# Minibinder design against transcription antitermination protein NusB

The target is NusB from Eisenbacteria bacterium.

Target sequence: MSFPTVSGRYGRLGVQGGRRKAREILFRVLYEVEVSGDDLRDALDFALGRYHLTEDARDHAVDLAAYLEQHQAEIDRGLGPRLAHWELGRLSMIVRAILRLAWAELAATPEVPVEVILDEAIRLAQRYAEPGAPGFVNGVLDPIAAELRPGEGRARRDGREESES

Starting binder sequence: MNDEDREKFLEHLERLYELFEKLEQTTDEEEADRIFDEAEETFDILEALAGDDGENNEFQRMIFQAWVALRRFRRKRRRRRRRRR

Predicted starting complex, target first:
Amino acid sequence: MSFPTVSGRYGRLGVQGGRRKAREILFRVLYEVEVSGDDLRDALDFALGRYHLTEDARDHAVDLAAYLEQHQAEIDRGLGPRLAHWELGRLSMIVRAILRLAWAELAATPEVPVEVILDEAIRLAQRYAEPGAPGFVNGVLDPIAAELRPGEGRARRDGREESES
Amino acid sequence: MNDEDREKFLEHLERLYELFEKLEQTTDEEEADRIFDEAEETFDILEALAGDDGENNEFQRMIFQAWVALRRFRRKRRRRRRRRR
């Protein structure tokens, strides 16, 4: 029995993956390189090659990875104290990867609304982390968003401003 | 996920880990390339079966663990090729 060649869900039938898929790929790569110590850009380039992504989605992941490489010390210093309450281990590394991704997106992609960035981080926590992690991620990112995006913050919507993403 | 897709998922997951075991045992580079290509195809099938439904955290964690393992084998093969230069 032979299997047909499959390149991935979004590349299989001409469907191209968007920024949500790019975020998921970058999250997985961030976790992997933290464990392995491998080069982030090399690992990301290989991972991206497996998916049929739009140019925008691919560029989004690449730009965020570049930001993460350039600002690693700043991000680590900002997140370290906030992560001190979590148990060490694999779960901590999952949450850390999610928070690093969200930090980079808050800092490097001003066109993406804060609410979208936080919702996407919470979605990754719901998918990959333990119960309780989504609430923790939200609690950590709220003040970070206020610091990185002053004046935009976590403004409440009154129902008319459903932004596209 | 219905029972049929769940059974298919678990079958492909078992196959994937069998391929990982074969990769650890093989010394032939061309055979390792074929086994790794099949492992990548099997992983793509796992992702397609699970979809983007986030409520099945168990299956998503299994996919994540398989992703980590798949990437580890790719690093091992890349390091072997560097040493041959």

All structures and binding outcomes here are computed predictions, and none has been measured in an assay.

## Trial 1: p.Arg61Asn

Relative to the starting design, p.Arg61Asn is predicted to weaken association with the target. Binder Arg61, in helix 3, hydrogen-bonds to the backbone of target Ala129. Asparagine may be too short to reach that loop, though the variant has no reliable pose to confirm this.

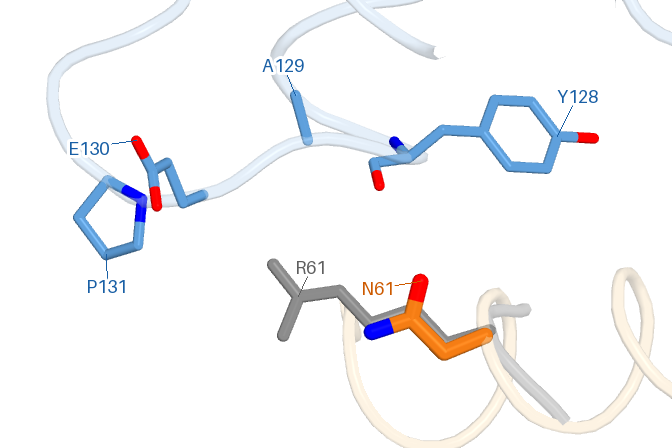
p.Arg61Asn near target Tyr128 and Ala129, with the old side chain gray, the new one orange and target residues blue. Throughout, dashed lines are the polar contacts of just the one model drawn; only those that persist from model to model count as bonds in the text.

## Trial 2: p.Glu41Leu

With p.Glu41Leu, predicted binding suffers greatly. Binder Glu41, in helix 2, only grazes target Phe3, and the leucine variant cannot be placed with confidence. So marginal a contact does not explain the loss.

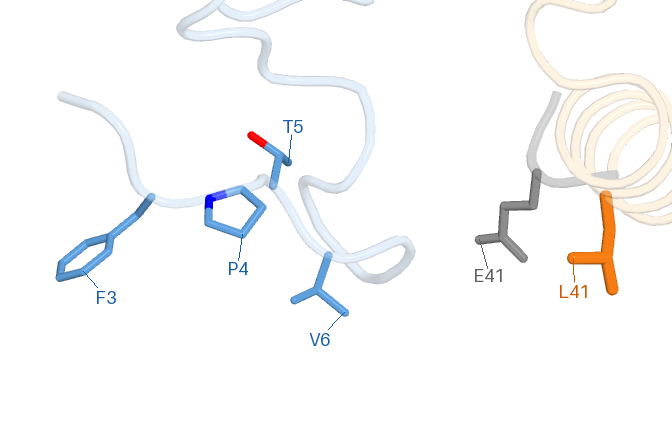
p.Glu41Leu near target Phe3, Pro4 and Thr5.

## Trial 3: p.Glu41Ile

The predicted effect of p.Glu41Ile is much weaker binding. Again no dependable pose emerges. Both hydrophobic replacements remove a negative charge from the binder, which may matter against this arginine-rich target.

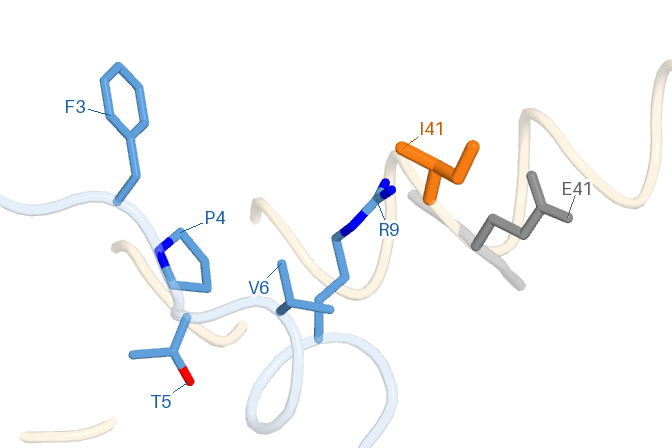
p.Glu41Ile near target Phe3, Val6 and Arg9.

## Trial 4: p.Gln60Asn

Variant p.Gln60Asn is modelled as roughly equivalent to the incumbent, still the starting design, and is not kept. In binder helix 3, Gln60 rests against target Arg127. The shorter asparagine hydrogen-bonds to it instead, in a shifted pose, apparently an even trade.

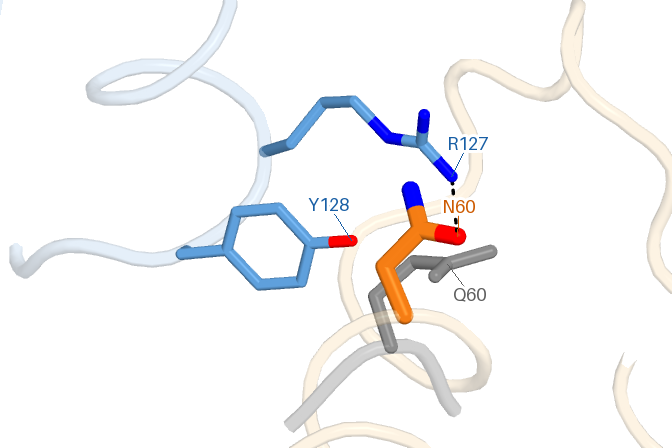
p.Gln60Asn beside target Arg127 and Tyr128.

## Trial 5: p.Arg81Leu

Relative to the incumbent, p.Arg81Leu strengthens the predicted association and is carried forward. Binder Arg81, late in helix 3, has no stable partner, whereas leucine lies against target Phe46, a suitable surface for a hydrophobic side chain.

The pose moves too. Binder Arg77 and Arg78 reach Phe46, and Arg82 pairs with target Asp42, while binder Arg75 loses its salt bridge to Glu32 and its contact with Ser36. The gain may reflect this whole rearrangement.

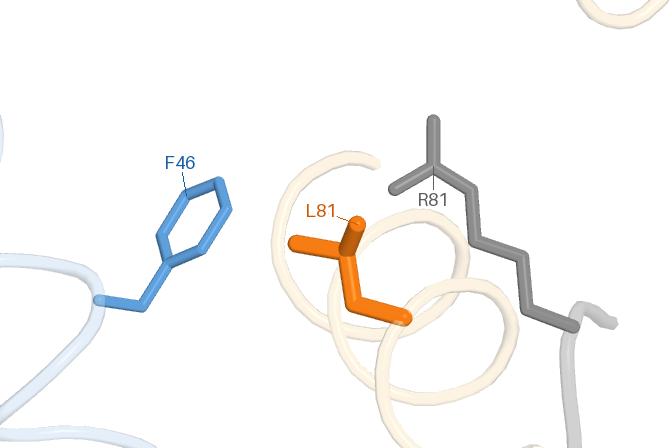
p.Arg81Leu beside target Phe46, with the old binder laid onto the new pose.

## Trial 6: p.Phe36Leu + p.Arg61Lys + p.Arg74Gln

With p.Phe36Leu + p.Arg61Lys + p.Arg74Gln, predicted binding improves, making this the incumbent. In binder helix 2, Leu36 gives up the phenylalanine's contact with target Phe46. Lys61 trades the hydrogen bond to target Ala129 for packing against Tyr128. In helix 3, Gln74 stays on Phe46 but loses the arginine's salt bridge to target Glu32.

Binder Arg71 now pairs with Glu32, and binder Trp67 moves from target Ala47 toward Val29 and Glu32. No single mutation can be credited.

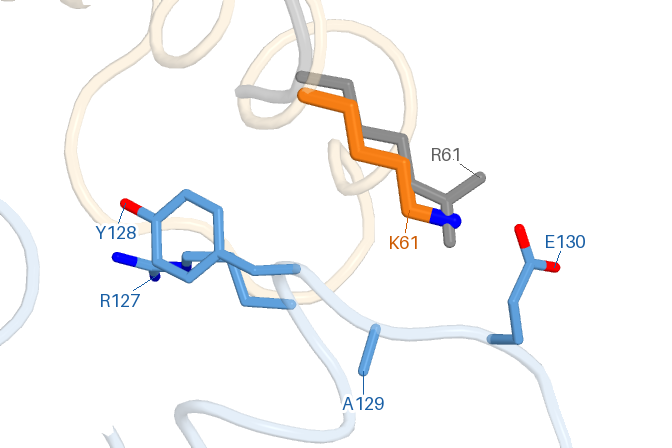
p.Arg61Lys near target Arg127, Tyr128 and Ala129.

## Trial 7: p.Phe64Met

The expected effect of p.Phe64Met is far weaker binding. Binder Phe64, in helix 3, nestles among target Phe27, Arg28, Tyr31, Ile94 and Tyr128. Methionine loses Ile94 but keeps the rest, and smaller contacts rearrange nearby. A flat, rigid ring probably fills this largely aromatic pocket better than a flexible chain.

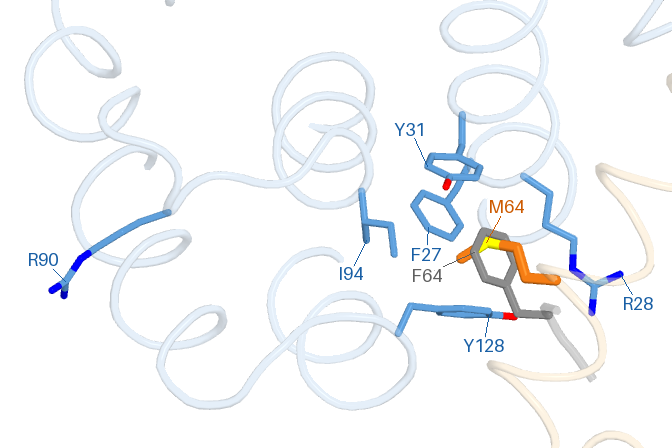
p.Phe64Met among target Phe27, Arg28, Tyr31, Ile94 and Tyr128.

## Trial 8: p.Arg72Leu

Variant p.Arg72Leu is predicted to be a poorer binder. Neither side chain at this helix 3 position contacts the target consistently. Binder Arg75 stops packing against target Glu32, but other contacts form, so the cause is unclear.

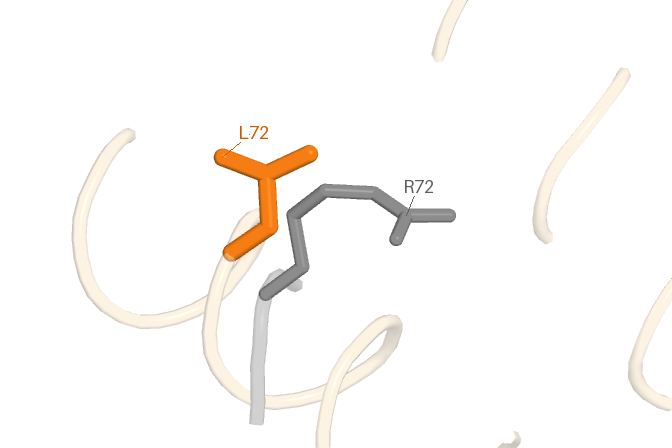
p.Arg72Leu, with no target residue close enough to draw.

## Trial 9: p.Lys61Met + p.Arg71Asn + p.Arg78Phe

Against the incumbent, p.Lys61Met + p.Arg71Asn + p.Arg78Phe greatly weakens the modelled association. All lie in binder helix 3 and remove positive charge. Met61 touches target Ile94 instead of Tyr128, and Asn71 reduces the salt bridge with target Glu32 to a hydrogen bond. Phe78 stays on target Phe46 but cannot hydrogen-bond to the Asp42 backbone.

The pose shifts, and binder Glu40 and Asp44 lose their salt bridges to target Arg50. Any of these changes could contribute.

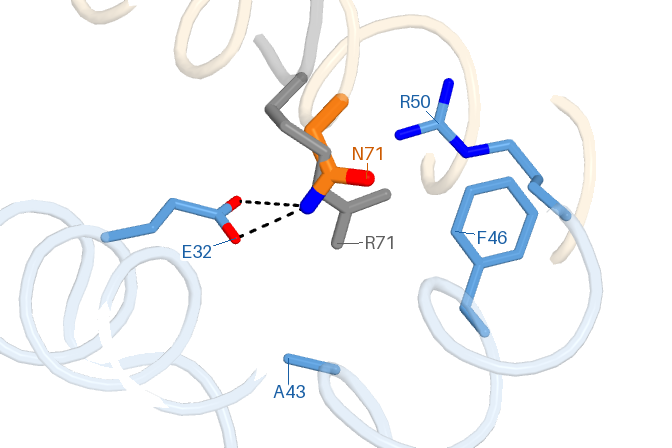
p.Arg71Asn near target Glu32, Phe46 and Arg50.

## Trial 10: p.Glu47Asp + p.Gln60Glu + p.Arg75Gln

With p.Glu47Asp + p.Gln60Glu + p.Arg75Gln, computed binding suffers badly. In the incumbent, Glu47 of binder helix 2 pairs with target Lys21 and Arg28 and hydrogen-bonds to Tyr51. In helix 3, Gln60 leans on target Arg127, and Arg75 pairs with Glu32 and Asp38. The variant has no trustworthy pose. Shortening Glu47 or neutralizing Arg75 could break salt bridges, but neither is tested alone.

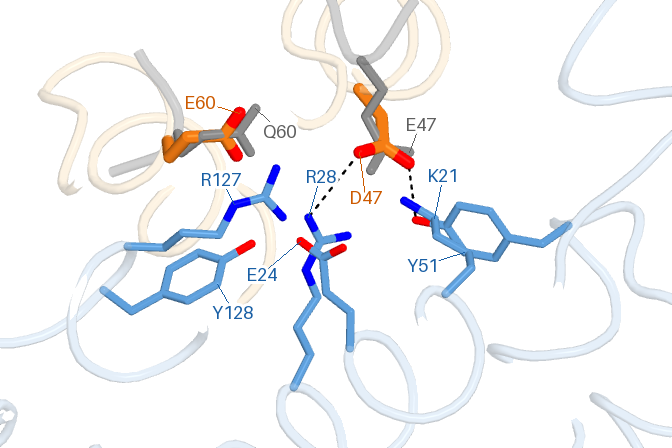
p.Glu47Asp and p.Gln60Glu near target Lys21, Arg28, Tyr51 and Arg127.

## Trial 11: p.Lys61Val

The predicted effect of p.Lys61Val is weaker binding. Binder Lys61 lies against target Tyr128, which valine only brushes in a shifted pose. Together with the asparagine result, this suggests that the position needs a long side chain, perhaps also a positive one.

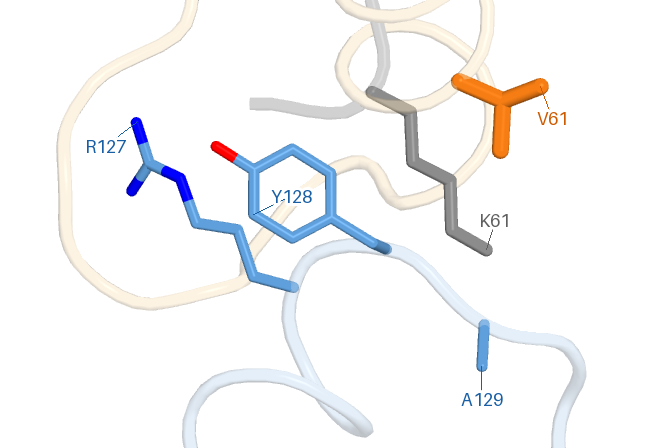
p.Lys61Val near target Arg127, Tyr128 and Ala129.

## Trial 12: p.Arg78Leu

Variant p.Arg78Leu is modelled as a compromised binder. Binder Arg78 hydrogen-bonds to the backbone of target Asp42 and lies against Phe46. Leucine holds neither contact, and binder Arg82 loses its salt bridge to Asp42. Arginine's reach and hydrogen-bonding tip seem useful here.

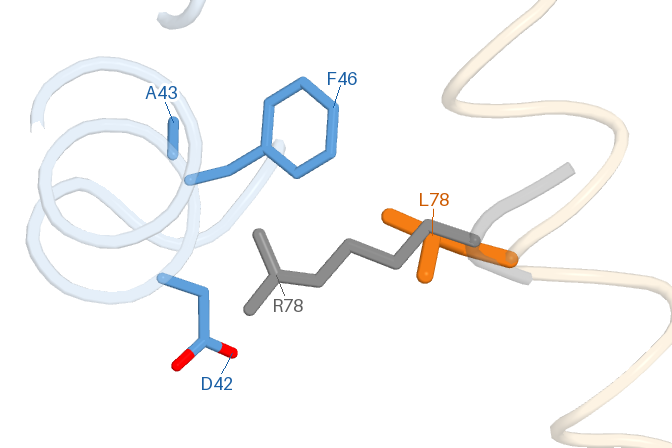
p.Arg78Leu near target Asp42, Ala43 and Phe46.

## Trial 13: p.Phe43Leu + p.Asp52Glu + p.Lys61Gln

Relative to the incumbent, p.Phe43Leu + p.Asp52Glu + p.Lys61Gln sharply weakens the predicted association. Leu43, in binder helix 2, loses faint contacts with target Arg28 and Tyr51. Asp52, in a binder loop, makes backbone hydrogen bonds to target Arg123 and Arg127 and a salt bridge to the latter, whereas glutamate only skims them. Gln61 stays on target Tyr128 and adds a hydrogen bond to its backbone. The loosened loop is a plausible cause, though it is not isolated.

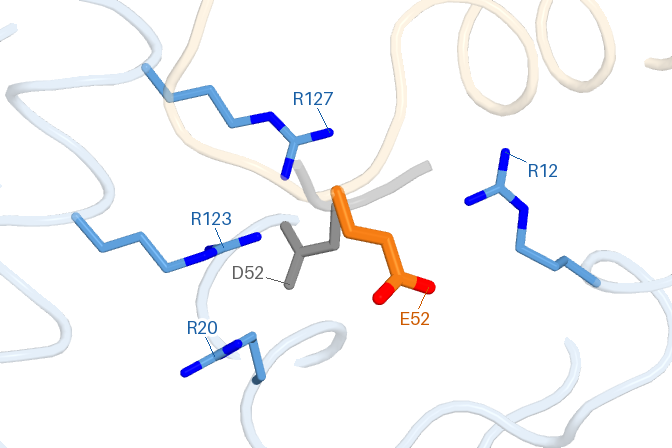
p.Asp52Glu near target Arg123 and Arg127.

## Trial 14: p.Glu40Asp

With p.Glu40Asp, predicted binding suffers. At this position in binder helix 2, aspartate keeps the salt bridge and backbone hydrogen bond to target Arg50 but no longer packs against it. The contacts of binder Lys61 with target Tyr128 and binder Arg82 with target Asp42 also disappear. Length appears to matter as well as charge.

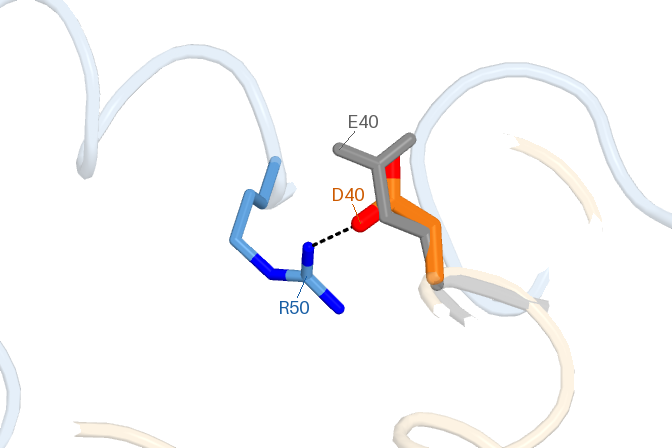
p.Glu40Asp beside target Arg50.

## Trial 15: p.Gln60His

The expected effect of p.Gln60His is stronger binding, and it is carried forward. Binder His60 both packs against target Arg127, as glutamine does, and hydrogen-bonds to it, as asparagine does. That combination, natural for a flat polar ring, may explain the gain. Binder Asp44 also gains contact with target Tyr10, and binder Asn57 with Arg127.

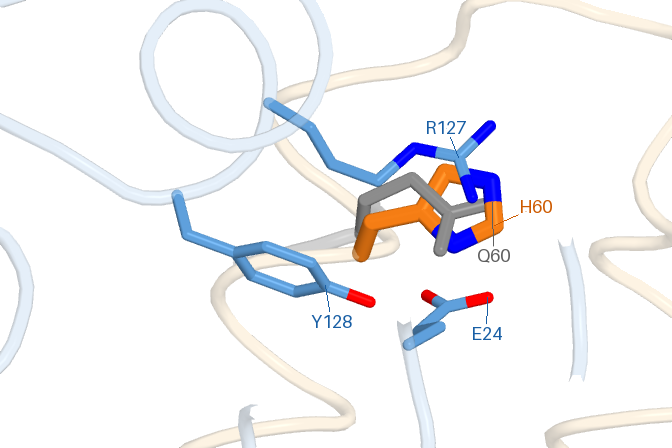
p.Gln60His near target Glu24, Arg127 and Tyr128.

## Trial 16: p.Ala39Met + p.Phe43Tyr + p.Trp67Phe

Variant p.Ala39Met + p.Phe43Tyr + p.Trp67Phe is predicted to be a severely compromised binder. In the incumbent's helix 2, Ala39 has no lasting target contact and Phe43 only grazes target Arg28, Arg50 and Tyr51. Trp67, in helix 3, covers target Arg28 and Glu32. A smaller ring there, or added bulk in helix 2, could be responsible, but the variant's pose is too uncertain to tell.

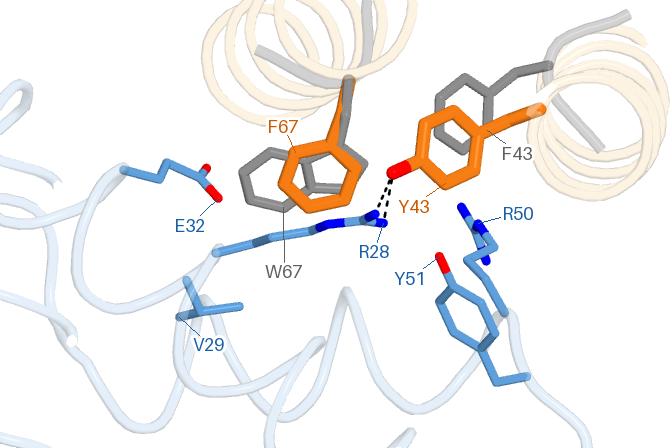
p.Trp67Phe and p.Phe43Tyr near target Arg28, Glu32, Arg50 and Tyr51.

## Trial 17: p.Glu47Arg + p.Ala48Trp + p.Ile63Trp

Compared with the incumbent, p.Glu47Arg + p.Ala48Trp + p.Ile63Trp greatly weakens the computed association. No credible pose results. Binder Arg47 reverses the charge that pairs with target Lys21 and Arg28. The tryptophans add bulk at binder Ala48 (helix 2), which has no steady partner, and Ile63 (helix 3), which just brushes Arg28. Repulsion and crowding are both plausible.

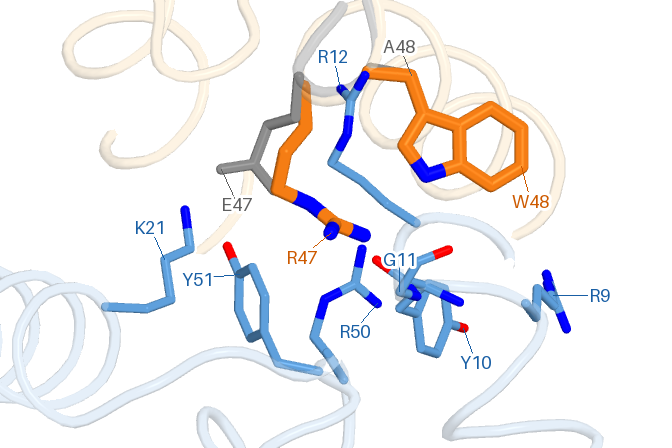
p.Glu47Arg and p.Ala48Trp near target Tyr10, Lys21 and Tyr51, with the variant laid onto the earlier design's pose.

## What the predictions favor

The best design carries p.Phe36Leu + p.Gln60His + p.Arg61Lys + p.Arg74Gln + p.Arg81Leu. It is predicted to bind far better than the start, with a confidently modelled interface.

Final sequence: MNDEDREKFLEHLERLYELFEKLEQTTDEEEADRILDEAEETFDILEALAGDDGENNEFHKMIFQAWVALRRFQRKRRRRLRRRR

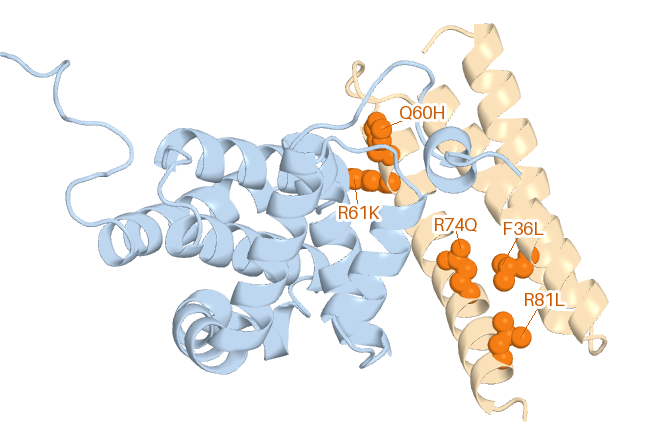
The final complex, with the target pale blue, the binder pale orange and side chains that differ from the start as orange spheres.

The predictions favor an aromatic core, with binder Phe64 in the pocket formed by target Phe27, Arg28, Tyr31, Ile94 and Tyr128, flanked by binder Trp67 and Val68. Nearby, they favor a polar ring at binder position 60 against target Arg127, and a long, basic side chain at 61 beside Tyr128.

Complementary charges surround this core. In binder helix 2, Glu40 and Asp44 pair with target Arg50, and Glu47 with Lys21 and Arg28. The loop's Asp52 also pairs with Lys21 in the final model. In helix 3, Arg71, Arg75 and Arg78 meet the acidic patch of target Glu32, Asp38 and Asp42. Leucine is preferred to arginine at binder position 81, although its contact with target Phe46 is not among those of the final interface.

The predictions argue against replacing the ring of binder Phe64 with a flexible chain, or shortening side chains at binder positions 40, 61 and 78. They also disfavor aliphatic replacements for binder Glu41 and Arg72, so having little target contact does not make a position free to change.